# Substitutions in a minibinder against a putative gamma-glutamylcyclotransferase

The target, a putative gamma-glutamylcyclotransferase from Rhodospirillales: MLSFFFYGTLMDPDLQAVVLGGRLPEGVSAVLAGYRRRLVAGQDYPAIAPVKGSSVSGLLLDGVSPTMAARASQYEGPQYTATSLPVTAEDGTVRDAWAFLPMADIRLSARDWSLDAWQRRRKHLALKSASAYMAAIPTGALRRIQSDWISRLRDSRRA

The starting binder, 82 residues long: MKELFRELEEALKKVKPEERIKTYLEYFRQFFKEIGGAFGALEEEGDDEEKDKEIEKEFLEVLEMFKELTKKLKEEERKRRQ

Backbone model:
């Protein structure tokens, strides 16, 4: 099973369940040091970028299967890539977790992003579109992405 | 948003039948970006509940267009796979 660090809209448990294709036990709070969360320029969703002295509060979620990870990868799309990063859980332990980081062509604005503001203004529409999007994916279309995640899980267990 | 859907319909005419679902999903993702851009623009101009409702109305109309097209494309895929 994989561990993920969510710092944006997938911290919302309802959107998370739609995208992953099932509910997982509630994750724990965690902090990613050396990054800052900002709005993507011209958008209402966030990304993170390295910034000395900054940190990002987010959600550390365990028990993510390769199938769930493949669904998240498809949802996030080609402008994001998964990177394993050290996060500090609420109990002070440092753990490696996968996070979706923006590709170089993503521009960040100087404006902050808030989960609460997104939940009030956008969540009800986001759930509708995410549900329709995930339902449109054909059976078996994610097999290659799933295989990639299985390989990453195997490699992390051998290290 | 309605213009994006028209672009999708034209694009589907230009691709092989087996590539239509992939093309469709790419345009659906662009739809996410358009709605995010619309709300992002409103944040810069200040809160306006009436404009939010206008965006929501167009969003829901276009979302239904995508959902109907999903049904058609899945039926086409099923027939090709026998």
């Amino acid at each position: 099973m994989l561990s993920f660090f969510f710092y944006g809209t997938l911290m919302d448990p309802d959107l998370q369940a739609v995208v992953l294709g099932g509910r997982l036990p509630e994750g724990v709070s965690a902090v990613l040091a050396g990054y800052r969360r900002r709005l993507v320029a011209g958008q209402d969703y966030p990304a993170i970028a390295p910034v000395k002295g900054s940190s990002v509060s987010g959600l550390l979620l365990d028990g993510v299967s390769p199938t769930m990870a493949a669904r998240a990868s498809q949802y996030e799309g080609p402008q994001y890539t998964a990177t394993s990063l050290p996060v500090t859980a609420e109990d002070g332990t440092v753990r490696d977790a996968w996070a979706f980081l923006p590709m170089a062509d993503i521009r960040l604005s100087a404006r902050d992003w808030s989960l609460d503001a997104w939940q009030r203004r956008r969540k009800h529409l986001a759930l509708k579109s995410a549900s329709a999007y995930m339902a449109a994916i054909p059976t078996g279309a994610l097999r290659r992405i799933q295989s990639d995640w299985i390989s990453r899980l195997r490699d992390s267990r051998r290290a | 948003m309605k213009e994006l859907f028209r672009e999708l319909e034209e694009a589907l005419k230009k691709v092989k039948p087996e590539e239509r679902i992939k093309t469709y999903l790419e345009y659906f993702r662009q739809f996410f970006k358009e709605i995010g851009g619309a709300f992002g623009a409103l944040e810069e101009e200040g809160d306006d509940e009436e404009k939010d409702k206008e965006i929501e109305k167009e969003f829901l109309e276009v979302l239904e267009m995508f959902k109907e097209l999903t049904k058609k494309l899945k039926e086409e895929e099923r027939k090709r796979r026998q």

The binder's second and third helices lie against a mostly helical stretch of the target, from Arg121 to Pro138. The second helix also reaches the target's Gln43–Asp44 loop and Gln74–Gln79 segment. All structures and outcomes here are computed predictions, untested by experiment.

Each step makes substitutions in the current lead, the best binder so far, and is compared with it.

## 1. G37D

The backbone of binder Gly37 hydrogen-bonds to target Gln43. Is binding up, down or flat after G37D?

Prediction: Flat, so the starting design remains the current lead. Aspartate also bonds to Gln43, while binder Lys33 loses its bond to that residue.

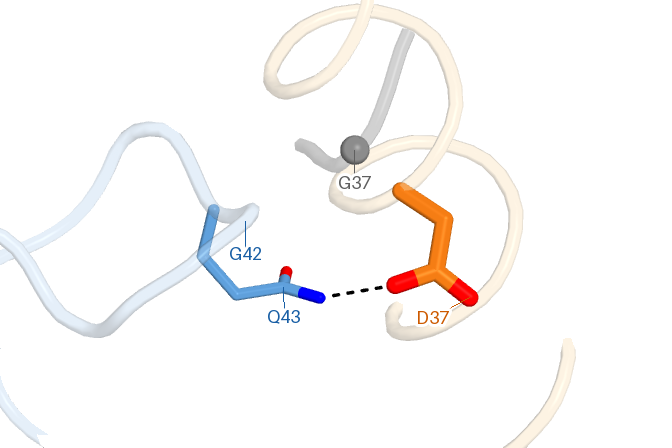
G37D, with the old residue in gray, the new in orange, and target Gly42 and Gln43 in blue. Here and below, any dashes link polar atoms that lie close in one sampled model; only those that persist from model to model count as bonds in the text.

## 2. G37A

Is G37A, at the same contact with target Gln43, likely to make the binder stickier?

Prediction: No, likely unchanged. Alanine keeps the backbone hydrogen bond, and there seems to be room for its methyl group.

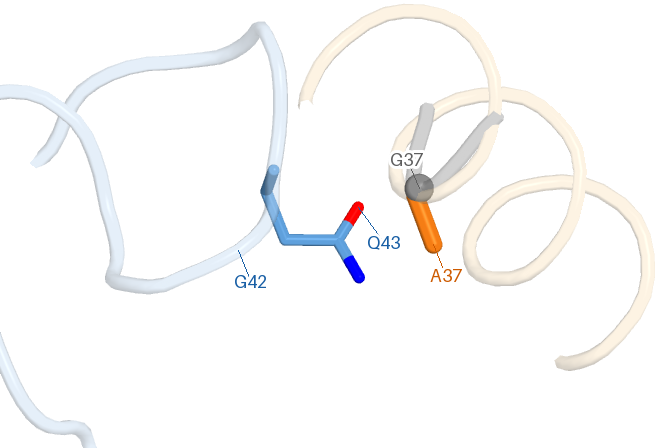
G37A beside target Gly42 and Gln43.

## 3. F28L and K74V

Binder Phe28 rests on target Ala132 and Tyr133; binder Lys74 touches target Ala136 and bonds to the Ala135 backbone. Is the effect of F28L with K74V on affinity positive, negative or null?

Prediction: Negative. Leucine loses Ala132, and valine only grazes Ala135. Either shorter side chain could be responsible.

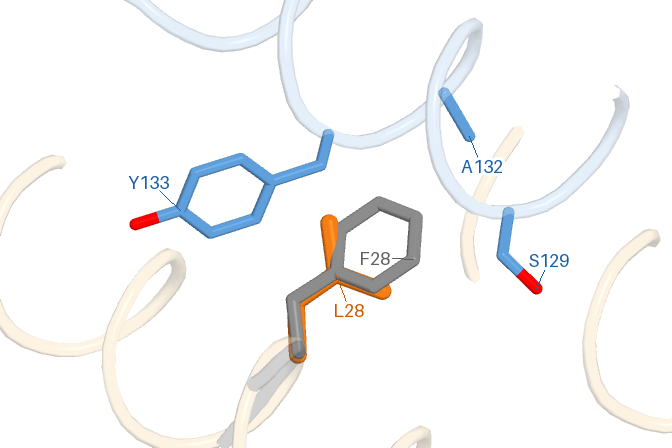
F28L with target Ser129, Ala132 and Tyr133.

## 4. R29H and F32Y

Binder Arg29 lies against target Gly77 and Pro78, hydrogen-bonding to Tyr133 and the Gln74 and Tyr75 backbones. Binder Phe32 touches target Tyr75, Ser129 and Tyr133. Does binding go up, down or stay flat after R29H with F32Y?

Prediction: Down. Tyrosine adds bonds to the target backbone at Ser129 and Ala130, but histidine loses Pro78 and the bonds to Gln74 and Tyr133. Its shorter reach may be the cost, though neither substitution is tested alone.

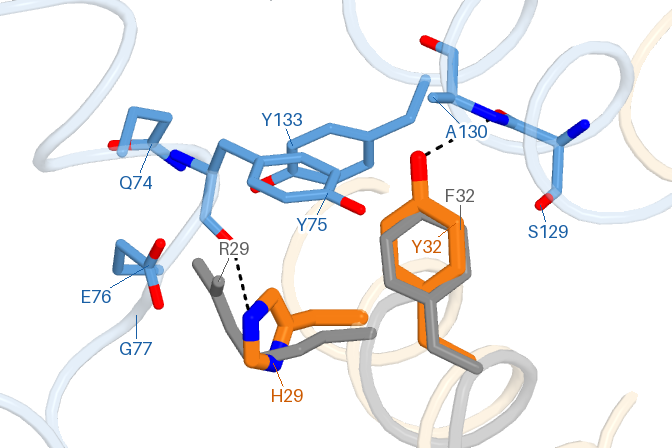
R29H and F32Y among target Gln74 to Gly77, Ser129, Ala130 and Tyr133.

## 5. F28A and F39M

Binder Phe28 covers target Ala132 and Tyr133, and binder Phe39 meets target Asp44, Arg122 and Leu125. Are F28A and F39M likely to make the binder stickier?

Prediction: No, likely less sticky. Alanine loses Ala132; methionine loses Asp44 but gains a backbone hydrogen bond with Arg122. Removing both rings probably thins the packing.

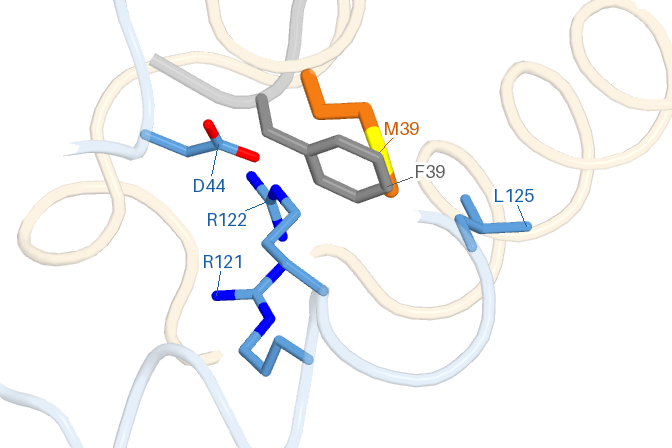
F39M with target Asp44, Arg121, Arg122 and Leu125.

## 6. F28L and F59Q

Binder Phe28 contacts target Ala132 and Tyr133, while Phe59, on the binder's third helix, contacts target Leu125 and Ser129. Is the effect of F28L with F59Q on affinity positive, negative or null?

Prediction: Strongly negative. Leucine keeps only Tyr133, and glutamine only Leu125. The drop exceeds that in step 3, suggesting that a polar amide poorly replaces the hydrophobic ring at 59.

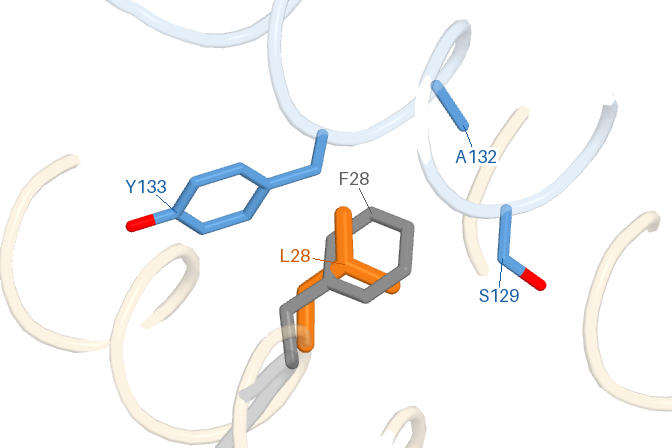
F28L beside target Ser129, Ala132 and Tyr133.

## 7. L25M and F32I

Binder Leu25 sits against target Tyr133, Ala136 and Ile137, and binder Phe32 against target Tyr75, Ser129 and Tyr133. Is binding up, down or flat after L25M with F32I?

Prediction: Flat. Methionine keeps leucine's partners, and isoleucine gives up only Tyr75. Both are hydrophobic, which may preserve enough of the fit.

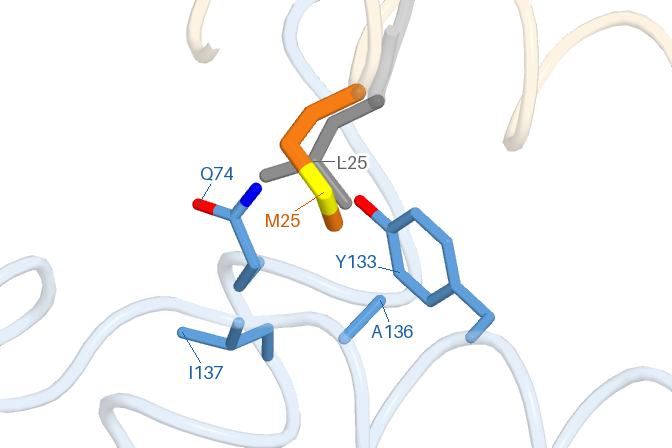
L25M with target Gln74, Tyr133, Ala136 and Ile137.

## 8. R29L and F39Q

Binder Arg29 bonds to target Gln74, Tyr75 and Tyr133; binder Phe39 touches target Asp44, Arg122 and Leu125. Are R29L and F39Q likely to give a stickier binder?

Prediction: No, likely less sticky. Leucine, whose side chain cannot hydrogen-bond, touches only Tyr133, and glutamine holds only Arg122. Lost polar bonds and lost packing may both contribute.

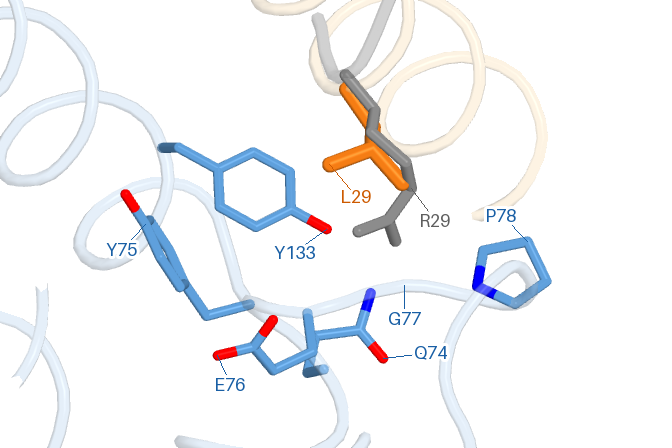
R29L with target Gln74 to Pro78 and Tyr133.

## 9. F28L and G37A

Binder Phe28 spans target Ala132 and Tyr133, and binder Gly37 bonds to target Gln43. Do F28L and G37A have a positive, negative or null effect on affinity?

Prediction: Negative. Leucine again loses Ala132, and alanine merely brushes target Gly42 and Gln43. Since G37A alone is neutral, the missing ring at 28 is the likely cause.

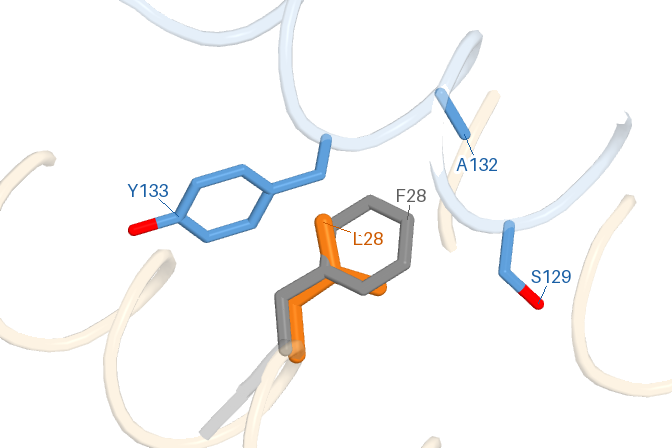
F28L near target Ser129, Ala132 and Tyr133.

## 10. G37N and F39Y

Binder Gly37 bonds to target Gln43, and binder Phe39 leans on target Asp44, Arg122 and Leu125. Up, down or flat: where does binding go after G37N with F39Y?

Prediction: Flat. Asparagine bonds to Gln43, and tyrosine retains Arg122 and Leu125. Keeping an aromatic ring there seems sufficient, even without the Asp44 contact.

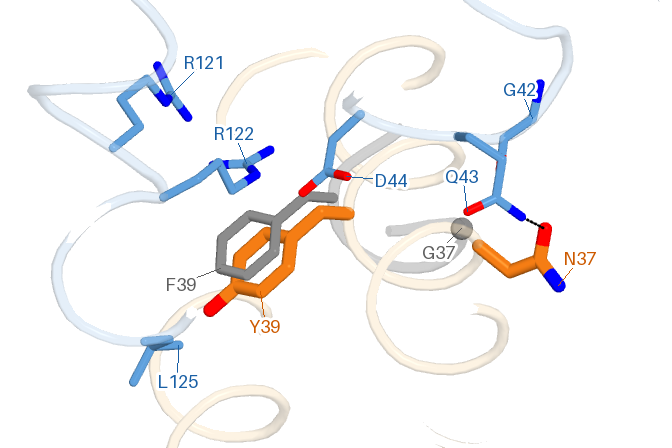
G37N and F39Y with target Gly42 to Asp44, Arg121, Arg122 and Leu125.

## 11. F28H and F39D

Binder Phe28 meets target Ala132 and Tyr133; binder Phe39 meets target Asp44, Arg122 and Leu125. Is the binder likely to be stickier with F28H and F39D?

Prediction: No, likely less sticky. Histidine keeps both partners, but aspartate makes no lasting contact, and binder Asp47 loses its salt bridge to target Arg121. Polar side chains probably suit one or both positions poorly.

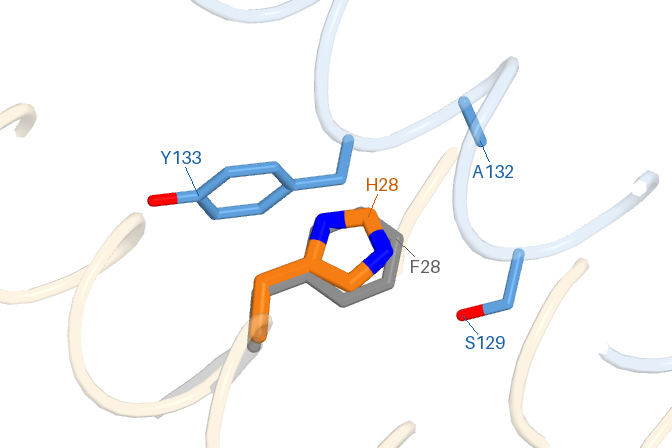
F28H with target Ser129, Ala132 and Tyr133.

## 12. R29Y and T70Y

Binder Arg29 bonds to target Gln74, Tyr75 and Tyr133, and binder Thr70, on the third helix, touches target Ala136. Is the effect of R29Y with T70Y on affinity positive, negative or null?

Prediction: Positive, and both substitutions pass into the current lead. Tyr29 lies along target Glu76, Gly77 and Pro78, bonding to Gln79 and the Glu76 backbone. Tyr70 still touches Ala136, while binder Lys74 loses its bond to target Ala135. A ring bearing a hydroxyl may suit the target loop by both covering it and bonding to it, but either tyrosine could supply the gain.

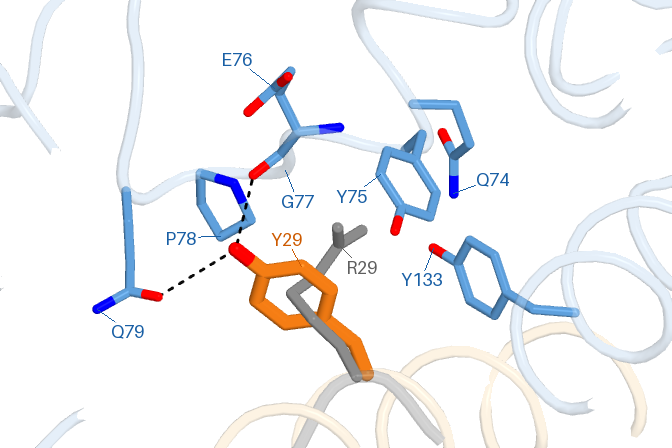
R29Y with target Gln74 to Gln79 and Tyr133.

## 13. F32A and E43D

In the current lead, Phe32 touches target Tyr75, Ser129 and Tyr133, and binder Glu43 forms a salt bridge with target Arg122. Is binding up, down or flat after F32A with E43D?

Prediction: Flat, so neither is kept. Alanine has no stable contact, while aspartate pairs with both target Arg121 and Arg122. Either the ring is dispensable or the added salt bridge offsets its loss.

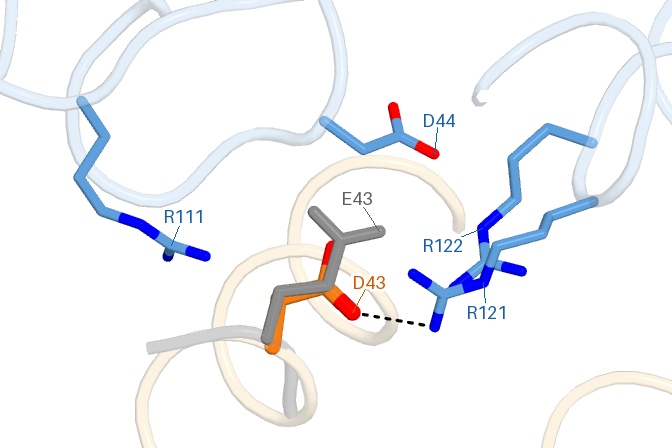
E43D with target Asp44, Arg111, Arg121 and Arg122.

## 14. G36R

Binder Gly36 and target Asp44 share a hydrogen bond between their backbones. Is G36R likely to make the binder stickier?

Prediction: No, likely less sticky. Arginine forms a salt bridge with Asp44, touches target Tyr45 and bonds to Tyr75, but the backbone bond disappears. Glycine probably permits a close approach worth more than these additions.

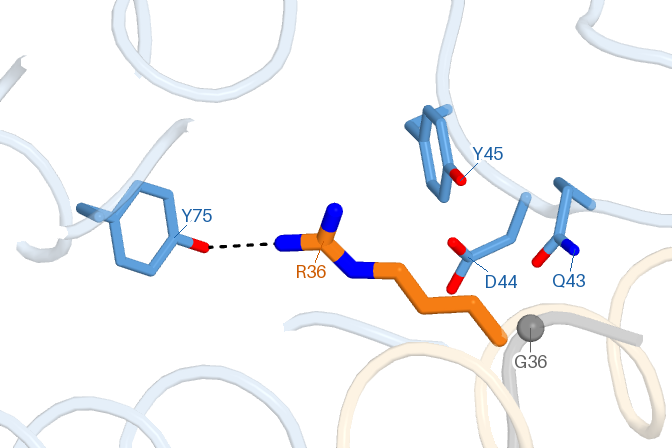
G36R with target Gln43, Asp44, Tyr45 and Tyr75.

## 15. F32L and G37R

Binder Phe32 contacts target Tyr75, Ser129 and Tyr133, and binder Gly37 bonds to target Gln43. Do F32L and G37R have a positive, negative or null effect on affinity?

Prediction: Null. Leucine touches only Tyr133, and arginine preserves the backbone bond to Gln43. Both positions again appear tolerant.

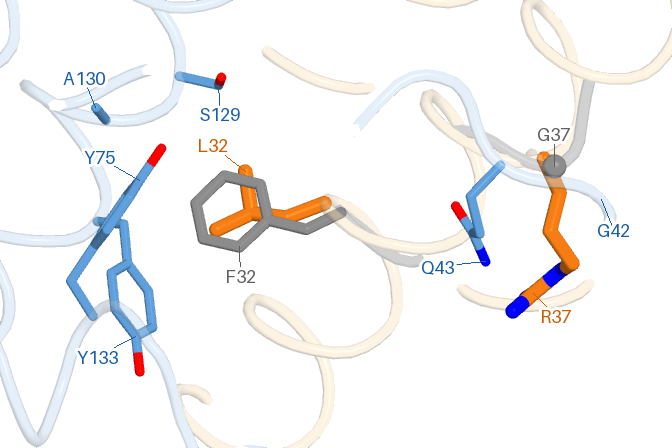
F32L and G37R with target Gly42, Gln43, Tyr75, Ser129, Ala130 and Tyr133.

## 16. D47Y

Asp47, in a binder loop, forms a salt bridge with target Arg121. Is binding up, down or flat after D47Y?

Prediction: Up, and D47Y joins the current lead. Tyrosine rests against Arg121, replacing the salt bridge. An aromatic ring can interact favorably with arginine and sheds water more easily than aspartate, which may explain the gain.

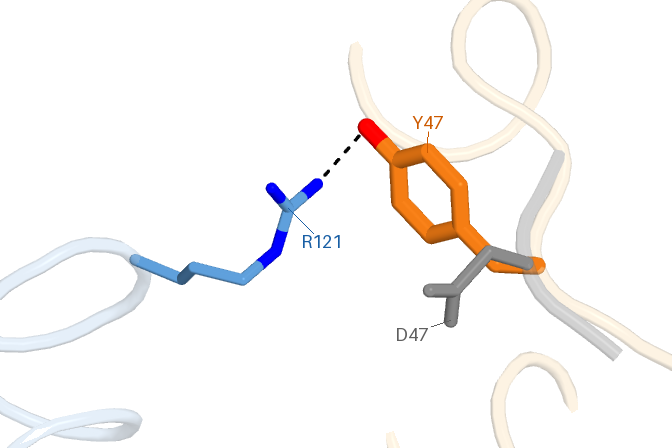
D47Y beside target Arg121.

## What does this target want from a binder?

The best design overall carries R29Y, D47Y and T70Y: MKELFRELEEALKKVKPEERIKTYLEYFYQFFKEIGGAFGALEEEGYDEEKDKEIEKEFLEVLEMFKELYKKLKEEERKRRQ

It is predicted to bind far better than the start, with a confidently modelled interface.

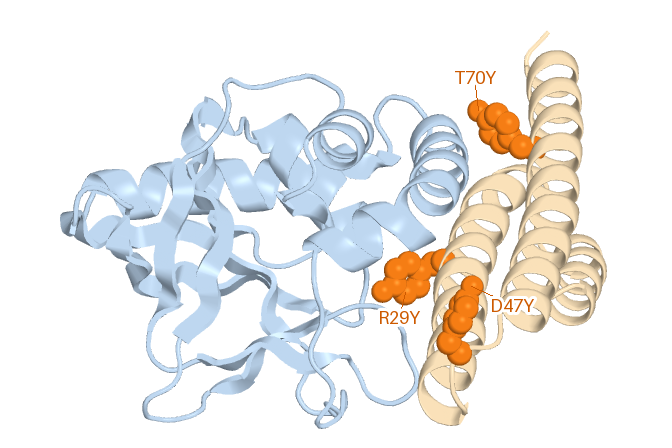
The final complex, with the target pale blue, the binder pale orange, and the R29Y, D47Y and T70Y side chains as orange spheres.

The predictions favor a hydrophobic face along the target's Leu125–Ile137 stretch: phenylalanine at binder position 28, probably also at 59, and leucine or methionine at 25. Binder position 39 appears to prefer phenylalanine or tyrosine against target Arg122 and Leu125.

Around that face, they favor binder Gly36 for its backbone bond to target Asp44, binder Tyr47 against target Arg121, and binder Tyr29 and Tyr70, supported only as a pair. Binder positions 32 and 37 accept several side chains without predicted benefit.

The predictions argue against shrinking the binder's Phe28 or placing arginine at 36. Less certainly, because these come in pairs, they disfavor glutamine at 59, non-aromatic residues at 39, and histidine or leucine at 29.